Scientist: How does a nanobody grip a mostly helical surface where acidic and basic side chains lie among hydrophobic ones? That is the problem on this DUF4262 domain-containing protein from Bradyrhizobium.

The target sequence: MFRDFEWPIAQEEADEALLRNIRERGCHILTGGGDNENPPYAFSVGLALNYAQAEIIVFGMAPLQAARAIDTVCSRATFGKKFIDGDISSDVIPGRKACFVEVPVEFYEKYLGAALWFYQNWPEPFPCLQLVWSDSEGRFPWEAGFDPALRKDQPILRGVS

The starting nanobody: QVKLEESGGGSVQAGGSLRLSCAASGHTFSDPAMGWFRQVPGKEREGVARIYISDDDTWYADSVRDRFTISQDNAKNTVYLQMNSLKLEDTAIYYCTLVDLSGIGDNLTAFVWGQGTQVTVSS

The predicted pose of the binder on its target:
């Protein structure tokens, strides 16, 4: 467990809010993307420290829907419920199956800047899982018959499909 | 400026029931989630129950599932925790919480704690 590390010092108001939320709420939630290069995404900072739960990133959802999915994982982590690579849940995203998929460290700099900042003194790379949601037929992007209209909404970071 | 007022705590014998209330005031939230945490002195806080106000979606800790029920009264901006079949291990300070998930766009998520109410279960 990563209990003993030096927290970074806030340089601006956004840093202060992040540190406060990790201390008081258990995690902080950030958004990114929604531009010409990346679909919209959201991710957590603090789950690994507070609950030994890998941080979560999710793509292709409206910000509020993404925040609720991450908050659901955070809430369950407060009870020692942990999601690991390969887990499938029907309860994290309403109306969809979701699969938790390990995020390779080479993607952290592109997507997880605030987490890299917070964990800069952590002795090893913090763990992160991508929350991958299914199409309306319950198929994931790597499965045959997955709705091709949805494929661009969530890049699968572990392996290009 | 957000205030959470808890009530309904107290002492009860094992097997008994209590109902906690939490009224929110001071601001209108776009997508609030409300719930309860509890803490035994010297131990970490643990989540008890949560409700997403907009659609009544609920979840519970395994230790309280089927014994506790969270509900809301939208007219009063109030959330209730009905605690039945209370056990000695349910003794704790119970904190009402509120988070407004709509703040994500500014990288800010408001999270509010109540002052806590003691629940004591005796044999």
């Amino acid at each position: 467990m990563f209990r003993d590390f030096e927290w970074p010092i806030a340089q601006e108001e956004a840093d202060e809010a992040l540190l406060r939320n990790i201390r008081e709420r258990g995690c902080h939630i950030l958004t990114g993307g929604g531009d010409n290069e990346n679909p919209p995404y959201a991710f957590s900072v603090g789950l690994a420290l507070n609950y030994a739960q890998a941080e979560i990133i999710v793509f292709g959802m409206a910000p509020l829907q993404a925040a609720r999915a991450i908050d659901t994982v955070c809430s369950r982590a407060t009870f020692g419920k942990k999601f690991i690579d390969g887990d499938i849940s029907s309860d994290v995203i309403p109306g969809r199956k979701a699969c938790f998929v390990e995020v390779p460290v080479e993607f952290y700099e592109k997507y997880l800047g605030a987490a890299l900042w917070f964990y800069q003194n952590w002795p090893e790379p913090f763990p992160c899982l991508q929350l991958v949601w299914s199409d309306s037929e319950g198929r994931f992007p790597w499965e045959a018959g997955f709705d091709p209209a949805l494929r661009k909404d969530q890049p699968i970071l572990r392996g290009v499909s | 400026q957000v205030k959470l007022e808890e009530s309904g705590g107290g002492s009860v014998q094992a097997g008994g029931s209590l109902r906690l209330s939490c009224a929110a005031s001071g601001h209108t939230f776009s997508d609030p989630a409300m719930g309860w945490f509890r803490q035994v002195p010297g131990k970490e806080r643990e989540g008890v129950a949560r409700i997403y106000i907009s659609d009544d979606d609920t979840w519970y800790a395994d230790s309280v599932r089927d014994r506790f029920t969270i509900s809301q009264d939208n007219a009063k901006n109030t959330v209730y925790l009905q605690m039945n079949s209370l056990k000695l291990e349910d003794t704790a300070i119970y904190y009402c919480t509120l988070v407004d998930l709509s703040g994500i766009g500014d990288n800010l998520t408001a999270f509010v704690w109540g002052q806590g109410t003691q629940v004591t279960v005796s044999s």

Colleague: It has to complement the charges while covering the nonpolar patches. Every structure and outcome here is computed, with binding judged from modelled interfaces rather than measured. Numbering runs sequentially along each chain, with no antibody scheme. Initially, the binder's CDR2 meets target Arg68, Asp71 and Thr72, CDR3 reaches target Arg25 and Ile29, and the framework covers target Thr78 and Phe79.

Scientist: What does aspartate in place of the binder's Thr109 do?

Colleague: It is predicted to be advantageous, and this candidate becomes the incumbent. The CDR3 threonine only grazes target Asn21, whereas aspartate hydrogen-bonds to it and forms a salt bridge with target Arg25. That charge pairing plausibly helps, though contacts also shift elsewhere, with binder Asp57 engaging target Arg68 as binder Ser54 releases it.

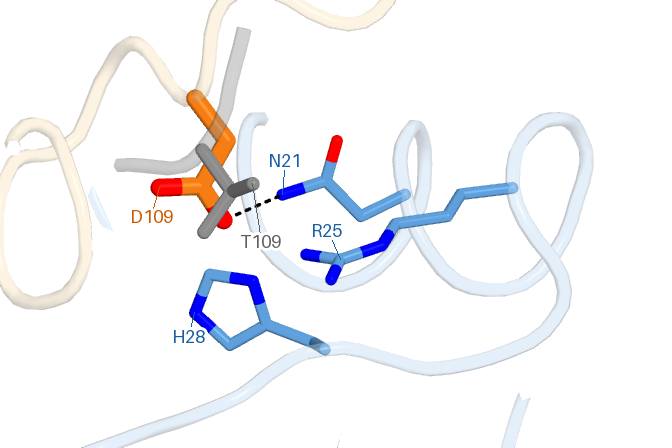
Aspartate (orange) in place of Thr109 (gray), with target Asn21, Arg25 and His28 (blue). Throughout, dashed lines are the polar contacts of just the one model drawn; only those that persist from model to model count as bonds in the text.

Scientist: And arginine in place of Tyr52, in CDR2?

Colleague: That is predicted to be severely damaging, and no reliable complex emerges. Tyrosine rests against target Arg68 and hydrogen-bonds to Asp71 and Thr72. Arginine probably cannot reproduce that geometry, and it brings positive charge near Arg68.

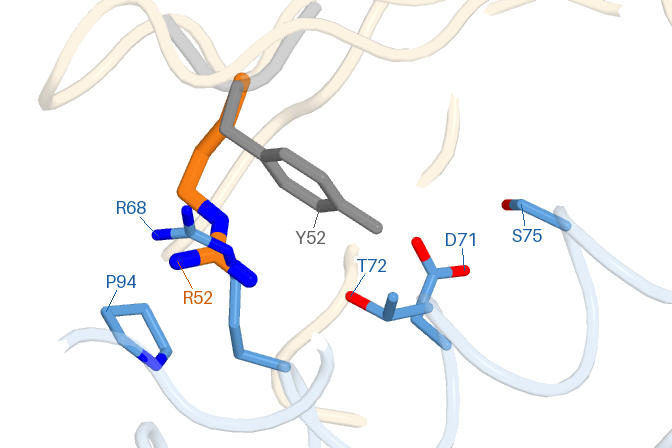
Arginine in place of Tyr52, overlaid on the incumbent's pose, with target Arg68, Asp71 and Thr72.

Scientist: What about tyrosine in place of Asn107, in CDR3?

Colleague: The prediction is heavily damaging, with the binder's placement left uncertain. Asparagine touches target Glu13, and its backbone hydrogen-bonds to target Arg20. A bulky ring may not fit there.

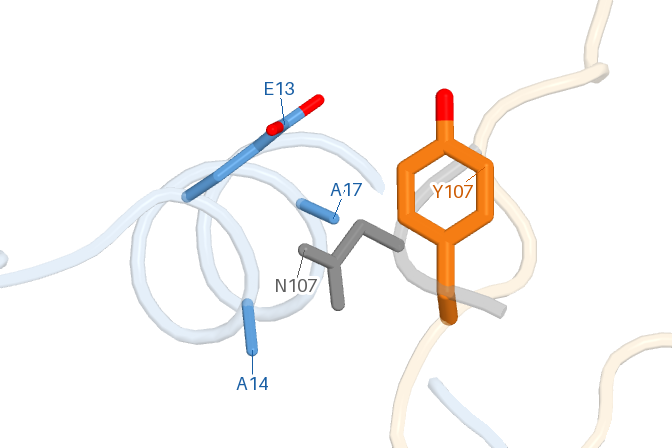
Tyrosine in place of Asn107, with target Glu13, Ala14 and Ala17.

Scientist: Suppose we combine phenylalanine in place of Tyr52, tryptophan in place of Val99, methionine in place of Leu108 and isoleucine in place of Phe111.

Colleague: Together they are predicted to be very damaging, leaving no dependable pose. Position 52 loses its hydrogen-bonding hydroxyl, and 111 loses the ring lying against target Glu24 and Arg25. Val99 and Leu108 have little or no target contact. No single mutation can be blamed.

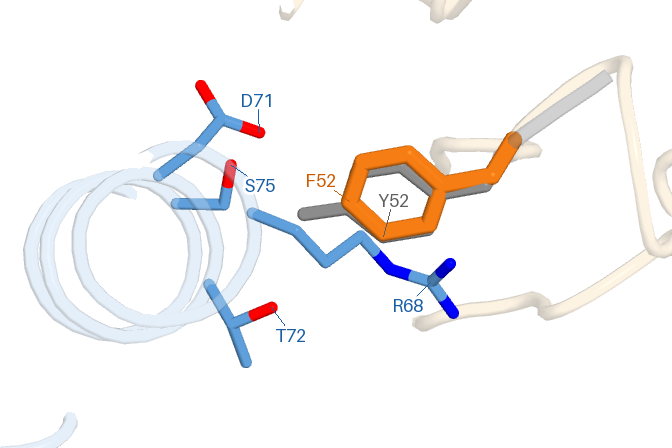
Phenylalanine in place of Tyr52, overlaid on the incumbent's pose, with target Arg68, Asp71, Thr72 and Ser75.

Scientist: How does alanine in place of Asp31 fare?

Colleague: It is predicted to be strongly damaging, and the docking becomes unreliable. This CDR1 aspartate merely leans on target Leu64, which hardly explains the loss. It pairs with target Arg68 in the starting design, so its charge may matter.

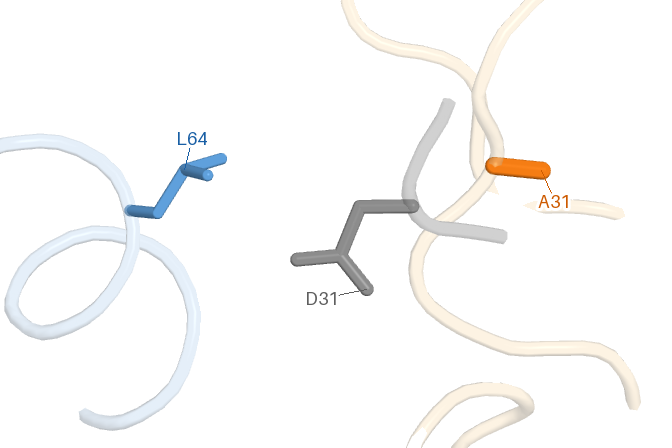
Alanine in place of Asp31, overlaid on the incumbent's pose, with target Leu64.

Scientist: Also in CDR1, what of isoleucine in place of Ala33?

Colleague: Severely damaging, the prediction says, with no convincing complex. Alanine just brushes target Asp71. A larger, branched side chain could crowd that carboxylate and its partners, binder Arg50 and Tyr52.

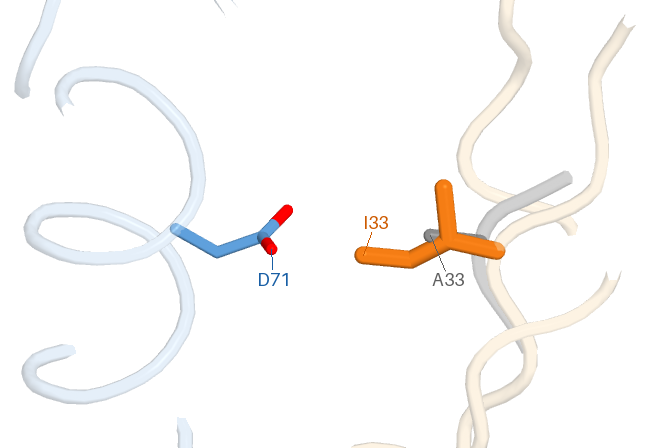
Isoleucine in place of Ala33, with target Asp71.

Scientist: And tyrosine in place of Phe111, in CDR3?

Colleague: On this incumbent it is predicted to be highly damaging, and the pose becomes doubtful. Phenylalanine lies against target Glu24 and Arg25, but those contacts do not explain why an added hydroxyl costs so much.

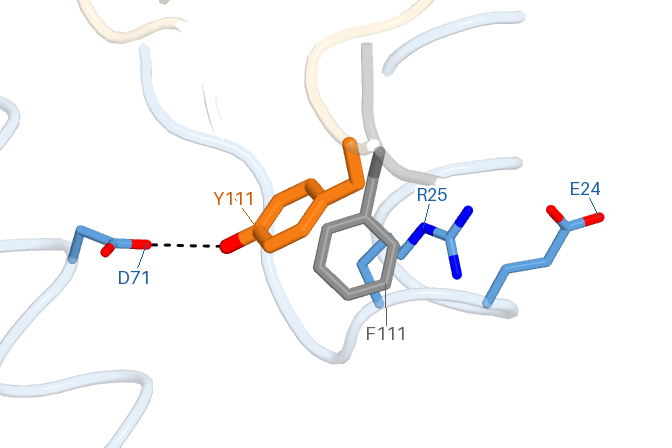
Tyrosine in place of Phe111, with target Glu24, Arg25 and Asp71.

Scientist: Take glycine in place of Ala33, asparagine in place of Arg50, histidine in place of Tyr52 and tyrosine in place of Leu108.

Colleague: That combination is predicted to be badly damaging, with no trustworthy docking. It removes Arg50's salt bridge to target Asp71 and hydrogen bond to target Ser75, while also replacing Tyr52. Disruption around Asp71 is a reasonable suspect, but the mutations cannot be separated.

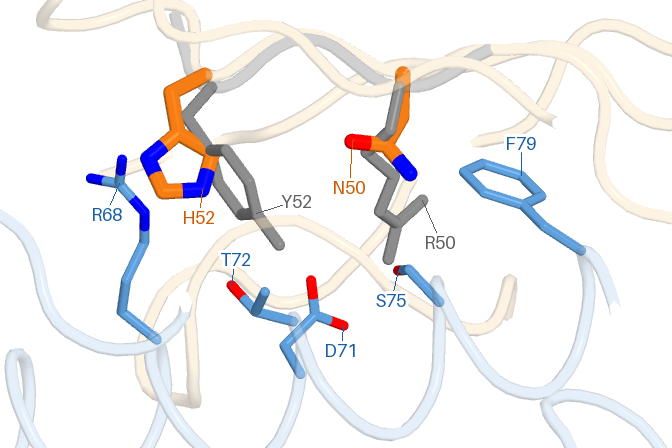
Histidine in place of Tyr52 and asparagine in place of Arg50, overlaid on the incumbent's pose, with target Arg68, Asp71, Thr72 and Ser75.

Scientist: What happens with serine in place of Val99?

Colleague: A strongly damaging effect is predicted, and no clear pose remains. Valine scarcely reaches target Arg25 and Asp71, so lost contacts say little. Perhaps it supports the base of CDR3.

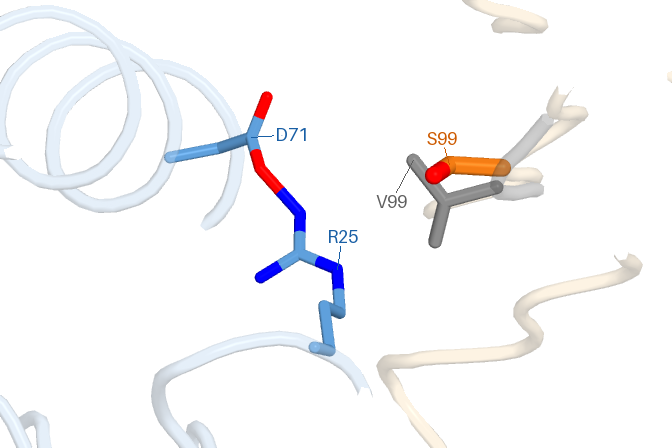
Serine in place of Val99, with target Arg25 and Asp71.

Scientist: And valine in place of Ile104, further along CDR3?

Colleague: This is predicted to be highly advantageous, making it the new incumbent. Both side chains nestle against target Ile29 and Ala67, so the contacts leave the gain unexplained. The shorter one may let the loop settle more comfortably.

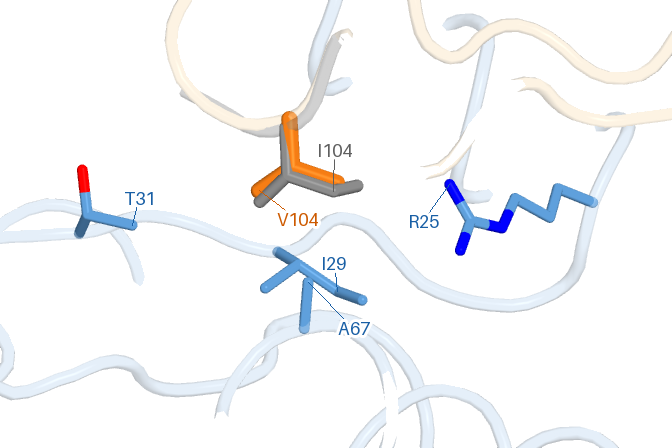
Valine in place of Ile104, with target Arg25, Ile29, Thr31 and Ala67.

Scientist: What about serine in place of Asp106?

Colleague: The mutation is predicted to be damaging, so aspartate stays. Neither residue keeps a consistent contact with the target. Any effect may be indirect, through loop shape or overall charge.

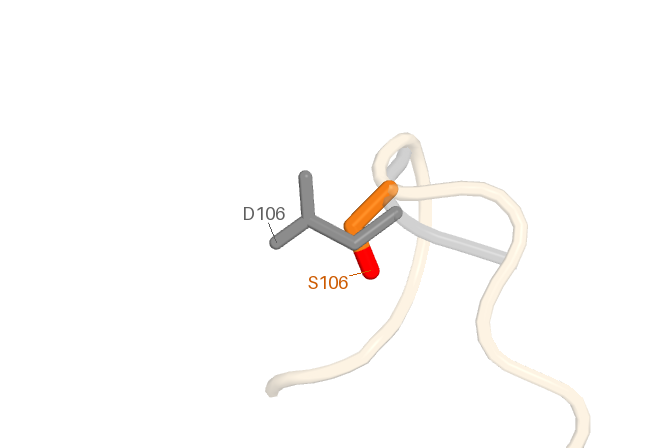
Serine in place of Asp106, with no target residue near enough to draw.

Scientist: Consider asparagine in place of Trp59, tyrosine in place of Gly105, aspartate in place of Asn107 and asparagine in place of Ala110.

Colleague: The set is predicted to be advantageous and becomes the incumbent. Where glycine only skims target Ile29 and Thr31, Tyr105 spreads across Ile29, Leu30, Thr31, Ala42, Pro63 and Ala67, hydrogen-bonding to the backbone of Pro63 and Ala67. In CDR2, Asn59 gives up tryptophan's contacts with target Thr72 and Asp91, keeps Arg76 and Phe79, and adds a hydrogen bond to Arg76.

Asp107 touches target Ala14 as well as Ala17, while position 110 stays peripheral. Meanwhile, binder Val104 leaves target Ala67 and binder Asp109 loses its salt bridge. Filling the nonpolar patch may help, but the credit belongs to the group.

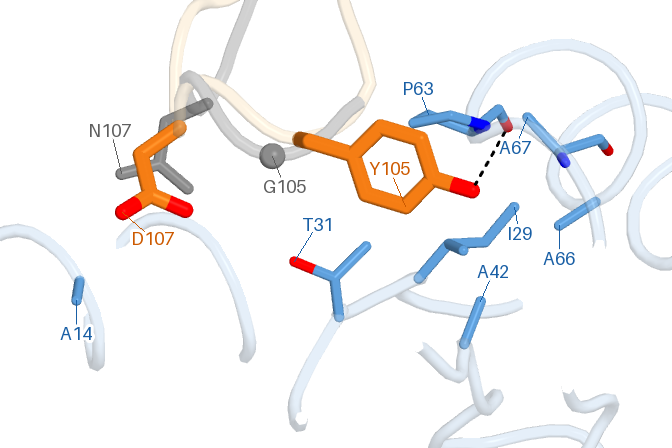
Tyrosine in place of Gly105 and aspartate in place of Asn107, with target Ala14, Ile29, Thr31, Ala42, Pro63 and Ala67.

Scientist: Then what does leucine in place of Tyr105 do?

Colleague: It is predicted to be tolerated, with essentially no change, and the incumbent stands. Leucine contacts only target Pro63 and Leu64; binder Val104 regains target Ala67, and binder Asp31 leaves Leu64. Tyrosine's hydrogen bonds therefore seem dispensable when another hydrophobic side chain is present.

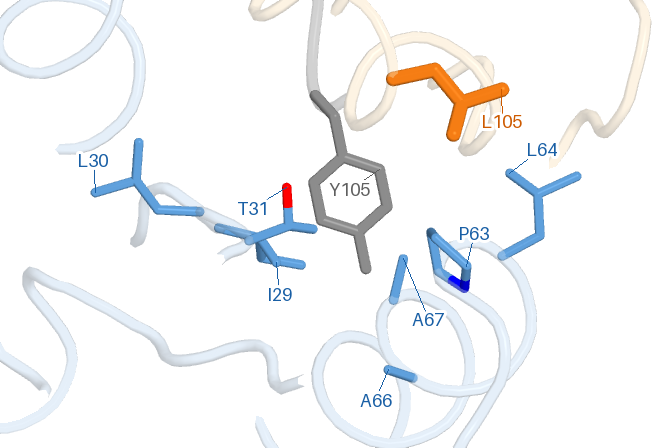
Leucine in place of Tyr105, with target Ile29, Pro63, Leu64 and Ala67.

Scientist: Back in CDR2, how about valine in place of Arg50?

Colleague: Expect it to be severely damaging, as no credible complex is predicted. Arginine forms a salt bridge with target Asp71 and lies against Ser75. Valine has neither the charge nor the reach, which probably matters.

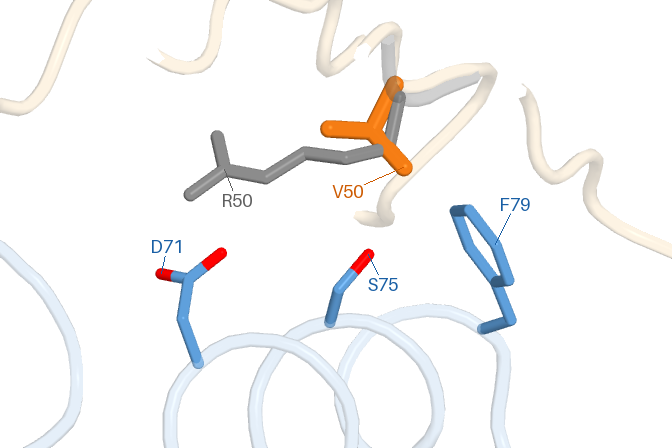
Valine in place of Arg50, overlaid on the incumbent's pose, with target Asp71, Ser75 and Phe79.

Scientist: And phenylalanine in place of Arg50?

Colleague: This too is predicted to be very damaging, with the docking unresolved. Bulk apparently cannot substitute for the charge pairing with target Asp71.

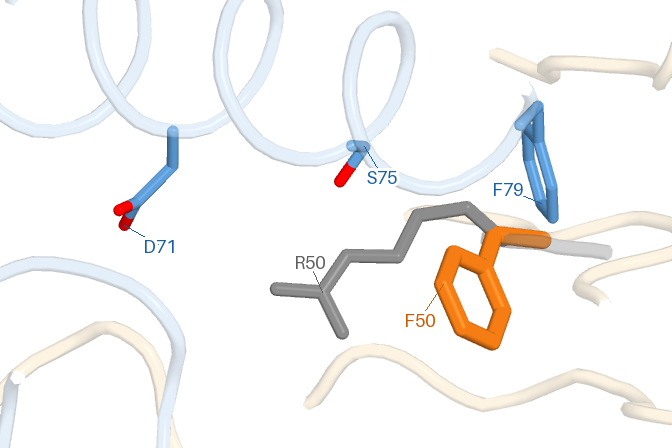
Phenylalanine in place of Arg50, with target Asp71, Ser75 and Phe79.

Scientist: What follows from serine in place of Asp109?

Colleague: The change is predicted to be tolerated, roughly neutral, and aspartate is retained. In this incumbent, either residue only grazes target Arg20, so there seems little to lose. With serine, binder Asn110 hydrogen-bonds to target Arg25, and binder Asp107's backbone to Arg20.

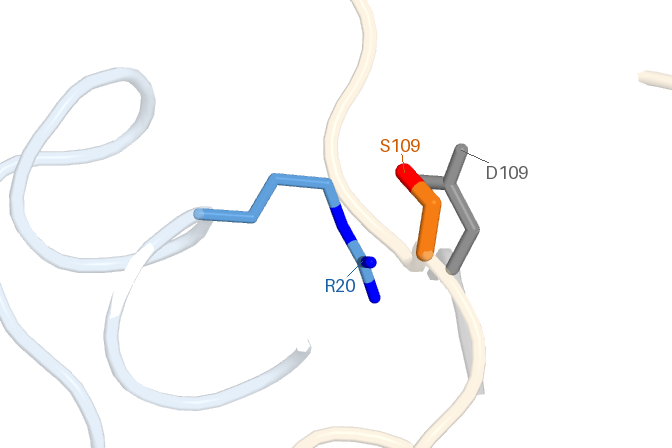
Serine in place of Asp109, with target Arg20.

Scientist: How does tyrosine in place of Phe111 fare on the present incumbent?

Colleague: Here it is predicted to be tolerated, making no real difference, so phenylalanine stays. Both rings lie against target Glu24 and Arg25. The same mutation is damaging on the earlier incumbent, suggesting that its effect depends on the surrounding sequence.

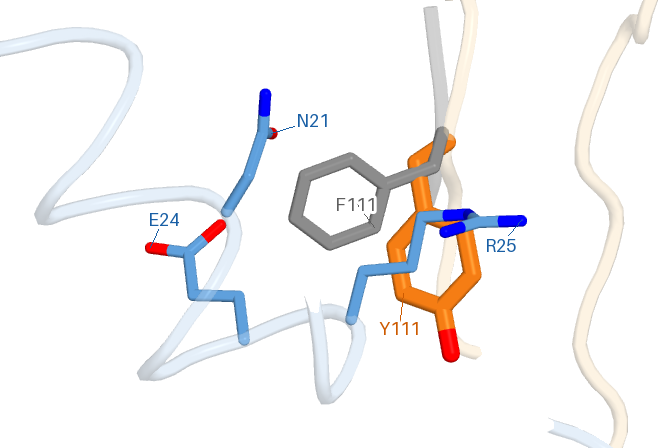
Tyrosine in place of Phe111, with target Asn21, Glu24 and Arg25.

Scientist: Which candidate is best overall?

Colleague: The one carrying Asn59, Val104, Tyr105, Asp107, Asp109 and Asn110. It is predicted to be far better than the starting design, with a confidently modelled interface.

Its sequence: QVKLEESGGGSVQAGGSLRLSCAASGHTFSDPAMGWFRQVPGKEREGVARIYISDDDTNYADSVRDRFTISQDNAKNTVYLQMNSLKLEDTAIYYCTLVDLSGVYDDLDNFVWGQGTQVTVSS

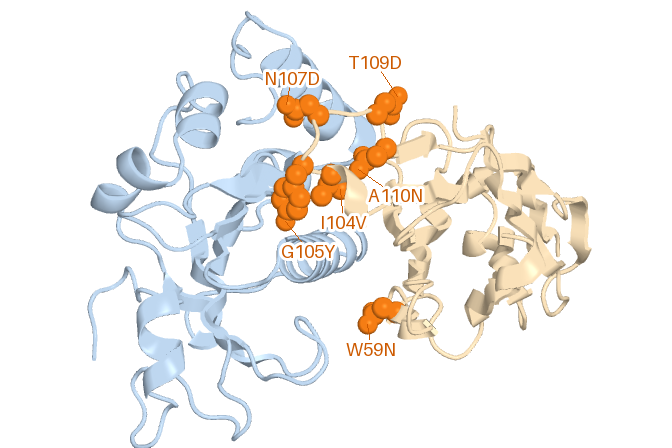
The whole final complex, with the target pale blue, the binder pale orange and side chains differing from the start as orange spheres.

Scientist: So what does this target want from a binder?

Colleague: The predictions favor a polar center, with binder Arg50 pairing with target Asp71, and binder Tyr52 hydrogen-bonding to target Asp71 and Thr72. Binder Asp55 and Asp57 complement target Arg68, and the framework covers target Thr78 and Phe79, though these contacts go untested. In CDR3 they favor valine at 104, tyrosine or leucine at 105 by the nonpolar patch, and an aromatic ring at 111 against target Glu24 and Arg25. Aspartate at 109 helps early, but serine serves equally well later.

They disfavor nonpolar residues at binder position 50, arginine at 52, and added bulk at 33 or 107. They also favor keeping binder Asp31, Val99 and Asp106, whose sparse contacts appear to understate their importance.